Recognition of FliS by a nanobody

The surface covered by the nanobody was mostly helical, a stretch of aliphatic and aromatic side chains interspersed with polar and charged ones, with a loop at one edge. It belonged to the flagellar biosynthetic protein FliS from Polynucleobacter. Every structure and outcome described here was computed, and none rests on a binding measurement.

Target sequence: MNKAALKYADGNNLTSVMAADARELIVLIHERIFDHLTTAKKALENDQMPADSFVKASDLIIKGLLGCLDYKKGKEIAENLSVIYLWSIQELISARAERSADKVQDVINTLTPLYEAWVEISDRV

Starting nanobody: QVQLQESGGGLVQAGGSLRLSCAASGSDVSDAIMGWYRQAPGKQREFVAISYGAILIYAGSVKGRFTISRDNAKNTVYLQMNSLEPEDTAVYYCNVILNMEMYWGQGTQVTVSA

Here is the predicted structure of the unmutated complex.
């Protein structure tokens, strides 16, 4: 999944799938996701179950990212980003079930280039 | 706990149509992400389509030919497959994501002959 995310981490692609006034919100949503994923990873490394962090990260991806893409303007790009976010949700479900900090890190690694591209777009104005 | 029962697969000639169904039981899936994946011989399972609320997402290879829909009163998701091609030959799997749990059907075979 990381290679697919890198393909779509171009800021010009991302401007076609998100309204300009929503870009700052999407950046903040990613930051909250990373906060929850980092908490979950640290808890798993200490043999604790961070169920609340998994639910919060998953909800932010589903409702905050999938729900916010402009599928009419973005078309193929919005659809391809949705596949990446869907994969992230599925991987987090697996990470929770398997208690795998490595799978949590895989999700962080996949989302990071998208986040950095969103930050770049938000800063242009 | 959600159980999934797929139906509607079979053998069809190229250009034909099939409608797959996936009935869910055990929980109301109205708020779930429901979708279809497929796995052709020797290939990895690949995304086909999902339905989540008003959001419908399709893989590029099936867009315009396949339509996902759902009937929440029947706890069922459908995949209408038109203009089938031999490359669509695969086992089709229903997938449901609900409350941080992921459920898969057993799969239904779709075979498209030239």
């Amino acid at each position: 999944m990381n290679k697919a995310a890198l393909k779509y981490a171009d800021g010009n692609n991302l401007t076609s799938v998100m309204a300009a006034d929503a870009r700052e919100l999407i950046v903040l949503i990613h930051e909250r996701i990373f906060d929850h994923l980092t908490t979950a990873k640290k808890a798993l490394e200490n043999d604790q179950m961070p169920a609340d962090s998994f639910v919060k990260a998953s909800d932010l991806i589903i409702k905050g990212l999938l729900g916010c893409l402009d599928y009419k303007k973005g078309k193929e790009i919005a659809e391809n980003l949705s596949v990446i976010y869907l994969w992230s949700i599925q991987e987090l479900i697996s990470a929770r079930a398997e208690r795998s900090a490595d799978k949590v890190q895989d999700v962080i690694n996949t989302l990071t280039p998208l986040y950095e591209a969103w930050v770049e777009i938000s800063d242009r104005v | 706990q959600v159980q999934l029962q797929e139906s509607g697969g079979g053998l069809v000639q190229a250009g034909g149509s099939l409608r797959l169904s996936c009935a869910a039981s055990g929980s109301d899936v109205s708020d779930a992400i429901m979708g279809w994946y497929r796995q052709a011989p020797g290939k990895q399972r690949e995304f086909v389509a999902i339905s989540y609320g008003a959001i419908l997402i399709y893989a590029g290879s099936v867009k315009g030919r396949f339509t996902i829909s759902r009937d929440n009163a029947k706890n069922t998701v459908y995949l209408q497959m038109n203009s089938l091609e031999p490359e669509d030959t695969a086992v089709y799997y229903c997938n449901v994501i609900l409350n941080m749990e992921m459920y898969w059907g057993q799969g239904t075979q779709v075979t498209v002959s030239a």

Residues are numbered sequentially along each chain, without an antibody numbering scheme. All mutations were in the nanobody, and each variant was made from and compared with the best design up to that point, called the parent.

Variant 1. Met100 in CDR3 was changed to Lys. The methionine had rested against the target's Phe54, Val55, Ser58, Ile93 and Arg96. The mutation was predicted to be highly detrimental to binding. No reliable binding orientation emerged, so the cause could only be inferred: a positive charge was probably unwelcome on a largely nonpolar patch bordered by an arginine.

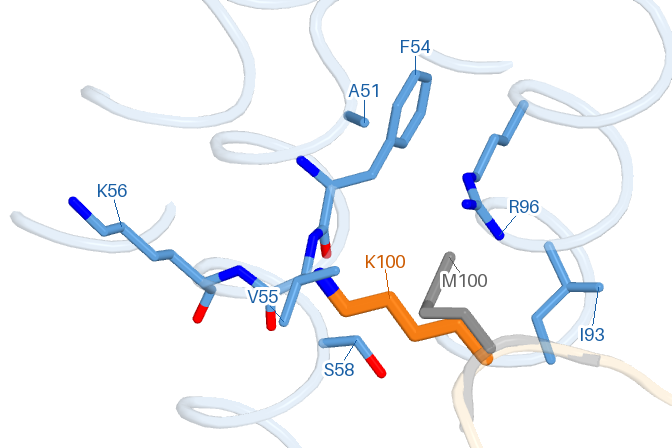
Met100 to Lys, with the variant overlaid on the parent's pose near target Phe54, Val55, Ile93 and Arg96 (old side chain gray, new one orange, target residues blue). In every panel, a dashed line is a polar contact in that particular model; some don't hold up in repeat predictions, and the text doesn't count them.

Variant 2. Tyr52 in CDR2, which lay against target Ile62, was changed to Ile. Binding was expected to be weaker than the parent's. The isoleucine touched target Leu66 instead, while the nanobody's Phe47 lost contact with target Leu86 and its Ile97 with target Ile89. A short, branched side chain apparently could not replace the reach of the ring.

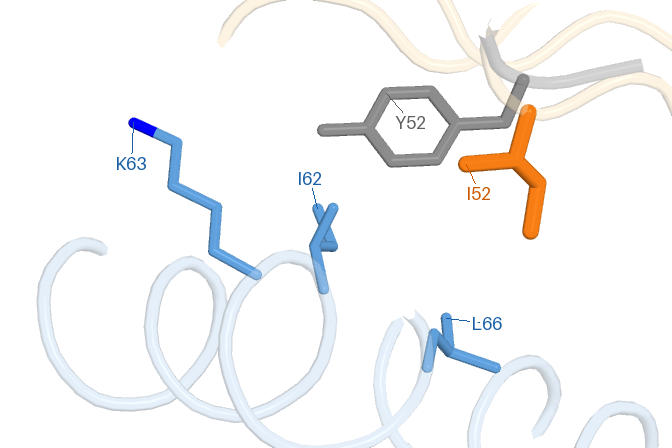
Tyr52 to Ile, with target Ile62, Lys63 and Leu66.

Variant 3. Tyr58 in CDR2, which only grazed target Glu79, was changed to His. In the model, this left the nanobody binding more tightly, and the variant became the parent. The histidine was just as marginal a neighbor of Glu79, so the contacts did not explain the gain.

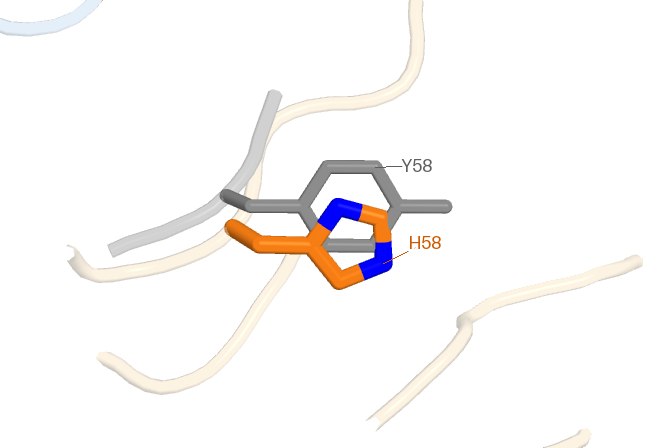
Tyr58 to His, with no target residue near enough to be drawn.

Variant 4. Two CDR3 mutations were combined, Ile97 to Phe and Met100 to Val. Ile97 had touched the target's Ile89, Gln90 and Ile93, while Met100 had occupied the patch around target Phe54 and made a backbone hydrogen bond to Arg96. Calculations indicated that the pair strongly disfavored complex formation. The nanobody docked differently, with Phe97 on target Val55, Ser58, Asp59 and Ile62, and Val100 on Val55 and Asp59. Both replacements were hydrophobic, suggesting that shape also mattered, although neither could be blamed individually.

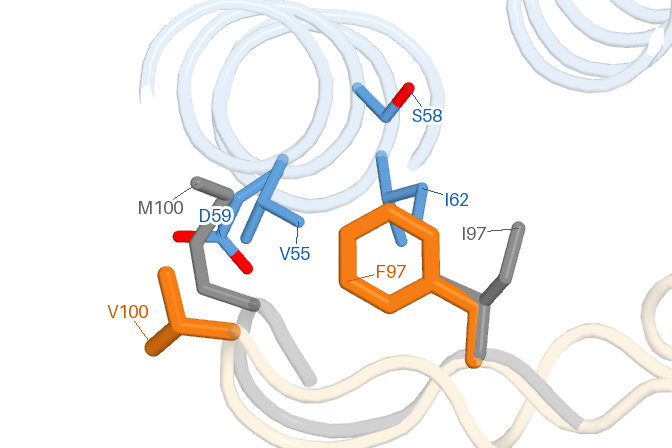
Ile97 to Phe and Met100 to Val, with the parent overlaid on the new pose beside target Val55, Ser58, Asp59 and Ile62.

Variant 5. Ile55 in CDR2, which sat against target Gly67 and the loop residue Tyr71, was changed to Met. This was predicted to be detrimental to binding. The methionine kept Tyr71 but lost Gly67, and the nanobody's Ile97 came away from target Gln90. The longer, more flexible chain seemed to fit this edge of the site less closely.

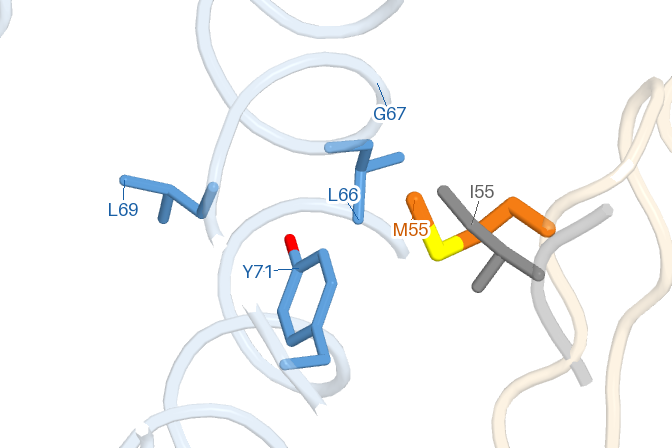
Ile55 to Met, with target Leu66, Gly67, Leu69 and Tyr71.

Variant 6. Ile55, still touching target Gly67 and Tyr71 in the parent, was changed to Phe. Weaker binding was expected for this variant. The ring exchanged both partners for target Leu66, and the nanobody's framework Lys63 came up against target Lys75. Poor accommodation of the ring and repulsion between the lysines may both have contributed.

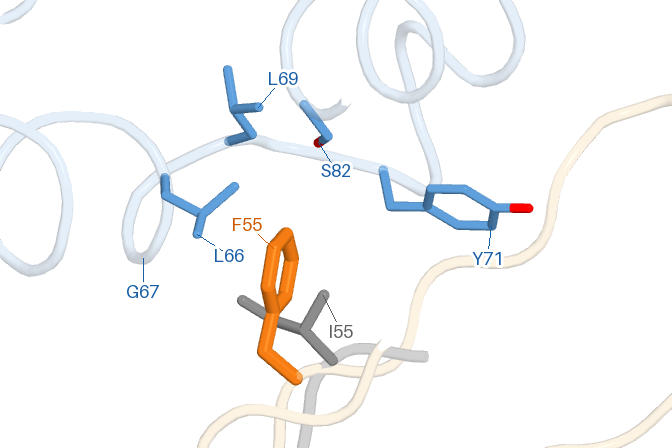
Ile55 to Phe, with target Leu66, Gly67, Tyr71 and Ser82.

Variant 7. Met100, whose partners spanned the target from Phe54 to Arg96, was changed to Asp. This probably left the nanobody binding far less tightly. Of the former partners, the aspartate retained only Val55, and it lay near the like charge of target Asp59. Contacts gained elsewhere, including a hydrogen bond from the nanobody's Asn95 to target Gln90, did not compensate. With both charges now disfavored, the patch appeared to need a nonpolar occupant.

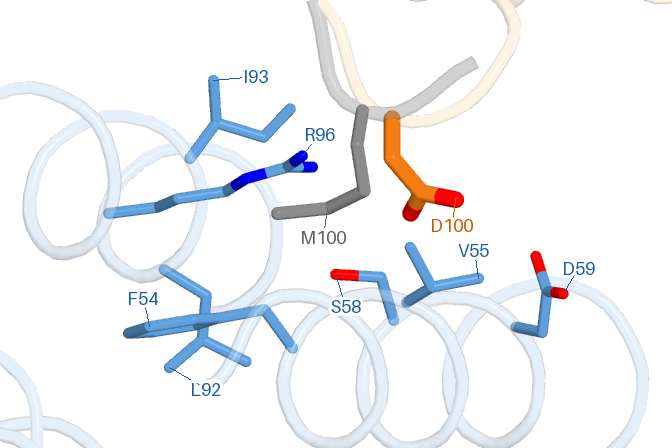
Met100 to Asp, with target Phe54, Val55, Asp59, Ile93 and Arg96.

Variant 8. In CDR3, Asn95 was changed to Tyr and Asn99 to Ser. The asparagines had only brushed target Gln90 and Arg96, respectively. According to the calculations, the pair greatly disfavored complex formation. No dependable pose was obtained. Crowding by the tyrosine or an altered loop conformation was conceivable, but the slight original contacts offered no explanation.

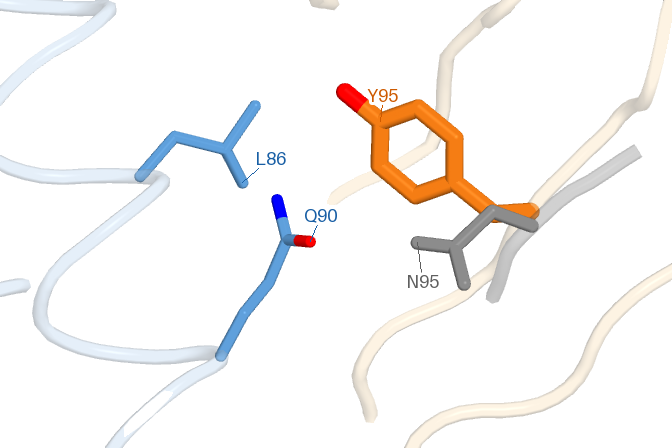
Asn95 to Tyr, with target Leu86 and Gln90.

Variant 9. Ile55 was changed to Asn, and Met102 in CDR3 to Gln. The isoleucine had touched target Gly67 and Tyr71, and the methionine target Gln90 and Ile93. Together the mutations were predicted to be beneficial for binding, and both were carried forward. Asn55 hydrogen-bonded to the target backbone at Leu66 and Gly67 while staying against Tyr71. Gln102 hydrogen-bonded to Gln90 and still rested on Ile93. Each amide seemed to satisfy a polar group while preserving packing, but their separate contributions were unknown.

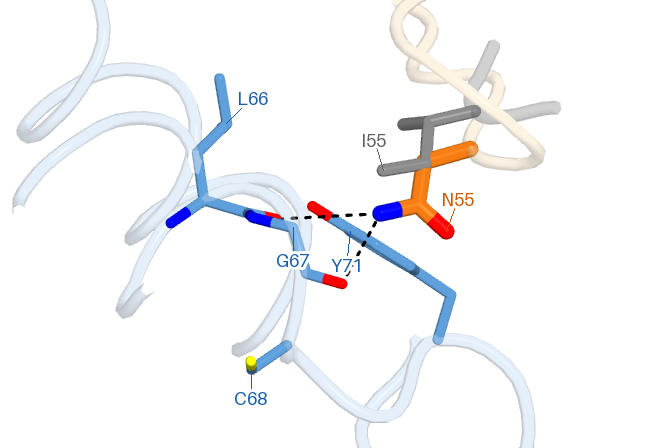
Ile55 to Asn, with target Leu66, Gly67, Cys68 and Tyr71.

Variant 10. Ile97, seated on the target's Ile89, Gln90 and Ile93, was changed to His. Binding was expected to be much weaker than the parent's. The histidine touched and hydrogen-bonded to Gln90 but left both target isoleucines, although the nanobody's Ile33 gained target Leu66. A hydrogen bond was apparently a poor exchange for close aliphatic packing.

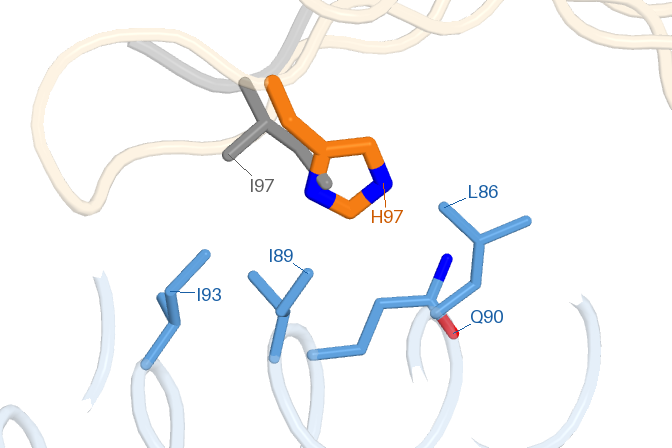
Ile97 to His, with target Leu86, Ile89, Gln90 and Ile93.

Variant 11. Ile57 in CDR2, which contacted target Tyr71, Glu79 and Ser82, was changed to Thr. The nanobody was modelled as binding more tightly, and this variant became the parent. The threonine kept Glu79 and Ser82 but gave up Tyr71, and Asn55 lost its hydrogen bond to target Gly67. Meanwhile the nanobody's Ile33, Ile50 and Tyr52 all gained contact with target Leu66. The smaller, more polar residue plausibly suited its polar neighbors and let the nanobody settle around that leucine.

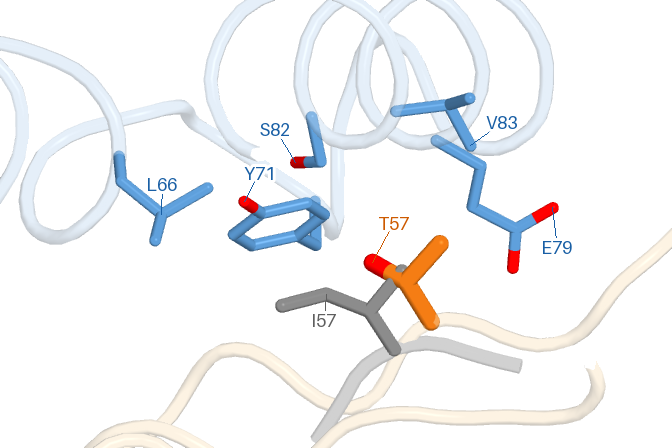
Ile57 to Thr, with target Leu66, Tyr71, Glu79 and Ser82.

Variant 12. Ile33 in CDR1, which lay on target Ile62 and Leu66, was changed to Phe. Calculations indicated that this strongly disfavored complex formation. The ring kept those partners and added target Leu86 and Ile89, and the nanobody's Glu101 formed a salt bridge with target Arg96. However, Ile50 and Asn55 lost their links to target Leu66, and Tyr52 lost target Gly67. The extra bulk probably displaced CDR2 at a cost that outweighed the additions.

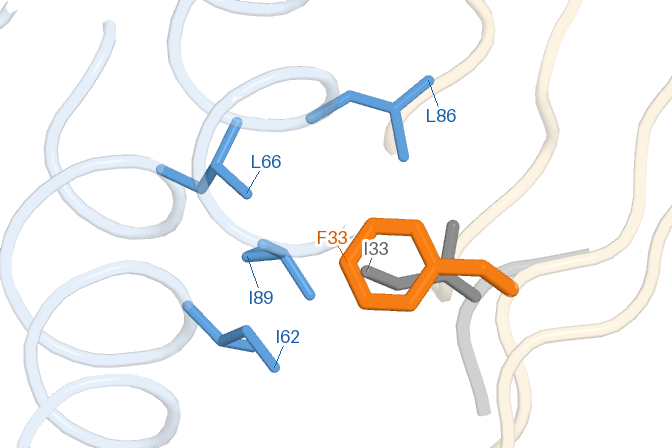
Ile33 to Phe, with target Ile62, Leu66, Leu86 and Ile89.

Variant 13. Tyr52, by now spread across target Ile62, Leu66 and Gly67, was changed to Lys. The mutation was predicted to be detrimental to binding. The lysine touched only Ile62, suggesting that a slender, charged chain covered this nonpolar surface less well than a flat ring.

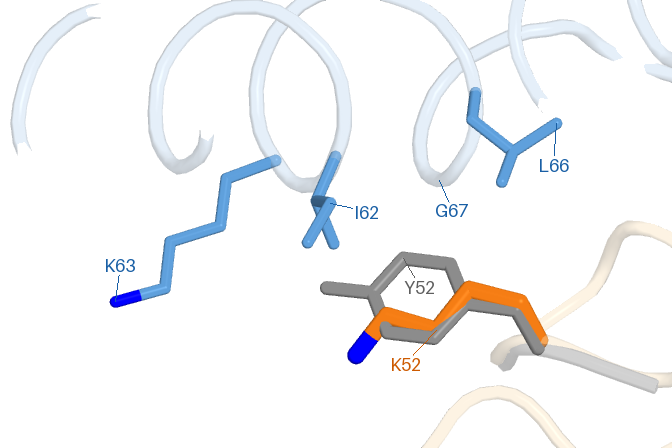
Tyr52 to Lys, with target Ile62, Lys63, Leu66 and Gly67.

Variant 14. In CDR2, Ile50 was changed to Phe and Tyr52 to Asp. Ile50 had touched target Leu66 and Leu86, and Tyr52 target Ile62, Leu66 and Gly67. This variant was expected to bind more weakly than the parent. Phe50 added target Ser82, but Asp52 retained only Leu66. Although CDR3 gained polar links to target Arg96, Ile33 lost target Leu66, and Asn55 lost hydrogen bonds to Leu66 and Tyr71. Removal of the tyrosine was a plausible cause, but the effect of Phe50 was not isolated.

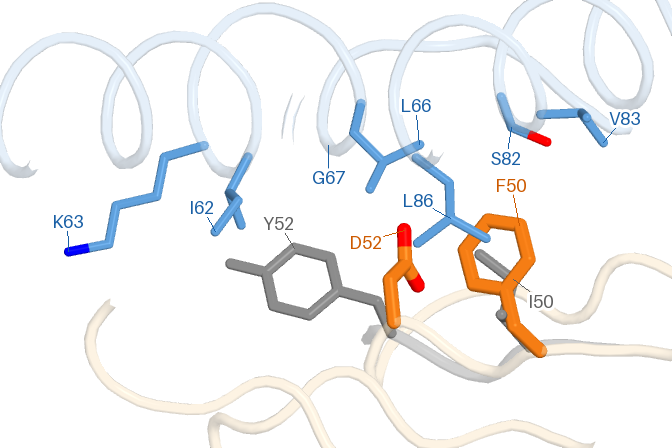
Ile50 to Phe and Tyr52 to Asp, with target Ile62, Leu66, Gly67, Ser82 and Leu86.

Variant 15. Leu56 in CDR2 was changed to Val, and Ile97 to Ser. The leucine had no persistent target contact, whereas the isoleucine lay on target Ile89, Gln90 and Ile93. The pair probably left the nanobody binding far less tightly. The complex could not be modelled with confidence. Lost nonpolar packing at position 97 would be consistent with the histidine result, though a contribution from Val56 could not be excluded.

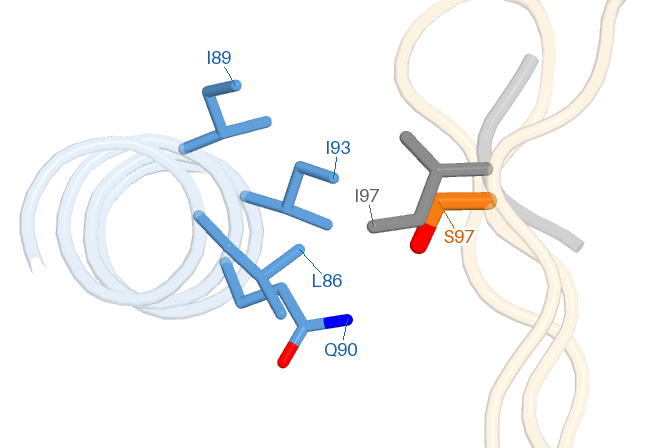
Ile97 to Ser, with target Leu86, Ile89, Gln90 and Ile93.

Variant 16. Asn55 was changed to Tyr. In this parent, the asparagine rested on target Tyr71 and hydrogen-bonded to Tyr71, Ser82 and the Leu66 backbone. By calculation, the mutation heavily disfavored complex formation. The tyrosine touched target Leu66, Leu69, Tyr71 and Ser82 and hydrogen-bonded to Ser82 and the Ala78 backbone. Yet the nanobody's Thr57 lost target Glu79 and Ser82, and its Ile50 lost Leu66. The large ring seemed to make its own contacts at its neighbors' expense.

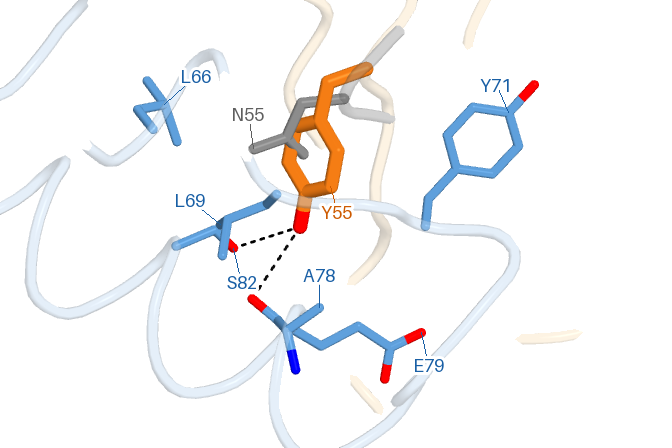
Asn55 to Tyr, with target Leu66, Leu69, Tyr71, Ala78 and Ser82.

Variant 17. Asn55 was changed to Ile and Gln102 to Met, restoring the starting residues. Asn55 had hydrogen-bonded to target Leu66, Tyr71 and Ser82, while Gln102 had bonded to target Gln90 and touched Ile93. The reversion was predicted to be detrimental to binding. Ile55 lay against Leu66 and Tyr71, and Met102 against Gln90 and Ile93, without those hydrogen bonds. Thr57 gained a bond to target Tyr71, but Ile50 lost Leu66. The result supported the amides as a pair, again without separating them.

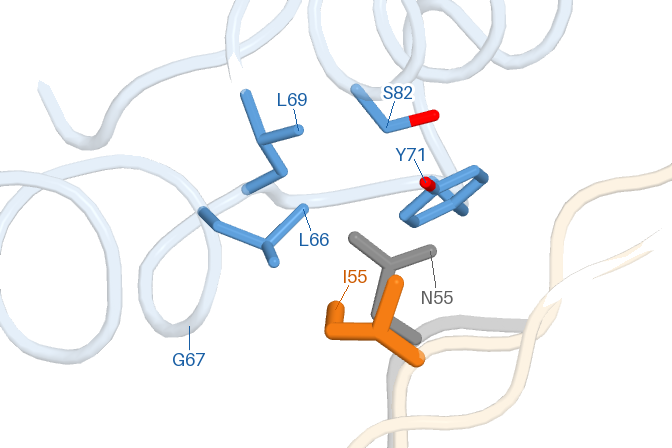
Asn55 to Ile, with target Leu66, Gly67, Tyr71 and Ser82.

Variant 18. Tyr52 was changed to Asp and Asn55 to Gly. The tyrosine had covered target Ile62, Leu66 and Gly67, and the asparagine had bonded to target Leu66, Tyr71 and Ser82. Binding was expected to be much weaker than the parent's. Asp52 touched only Leu66, Gly55 scarcely reached Tyr71, and the nanobody's Ile33 and Ile50 both lost Leu66. Removing aromatic packing and hydrogen bonds together probably loosened the hold of CDR2.

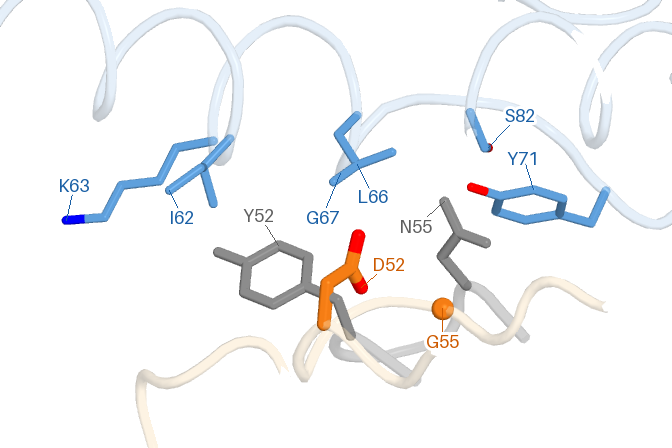
Tyr52 to Asp and Asn55 to Gly, with target Ile62, Leu66, Gly67, Tyr71 and Ser82.

The best design overall was variant 11, which carried Ile55 to Asn, Ile57 to Thr, Tyr58 to His and Met102 to Gln. It was predicted to bind far better than the starting nanobody, and its interface was modelled with confidence.

Final nanobody: QVQLQESGGGLVQAGGSLRLSCAASGSDVSDAIMGWYRQAPGKQREFVAISYGANLTHAGSVKGRFTISRDNAKNTVYLQMNSLEPEDTAVYYCNVILNMEQYWGQGTQVTVSA

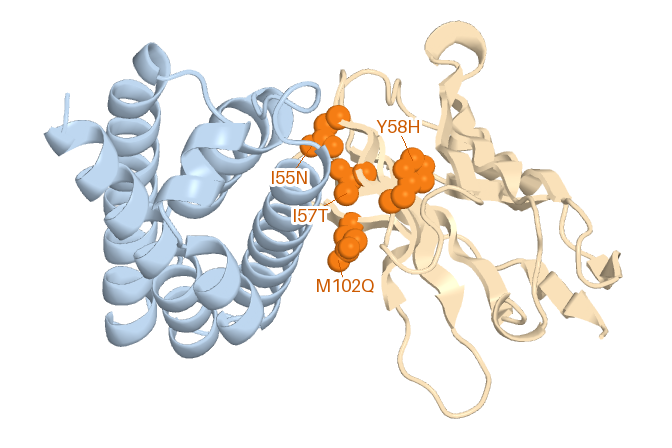
The whole final complex, with the target pale blue, the nanobody pale orange and the side chains that differ from the start as orange spheres.

For this target, the predictions favored a closely fitted nonpolar core. In CDR3, that meant Ile97 on target Ile89 and Ile93, and a long, uncharged Met100 reaching target Phe54, Val55 and Ile93. Around target Ile62 and Leu66, it meant compact aliphatic residues, Ile33 and Ile50, beside the aromatic Tyr52. The framework supplied contacts that were never tested by mutation: Phe47 on target Val83 and Leu86, Tyr37 hydrogen-bonded to target Gln90, and Lys63 in a salt bridge with target Glu79.

At the margins, the predictions favored modest polar side chains: Asn55 by the target's Leu66 backbone, Tyr71 and Ser82, together with Gln102 by target Gln90, and Thr57 by target Glu79 and Ser82. His58 was also preferred, for no evident structural reason. They disfavored either charge at position 100, polar residues at 97, loss of the ring at 52, and added bulk at 33 or 55, where new contacts came at the price of existing ones.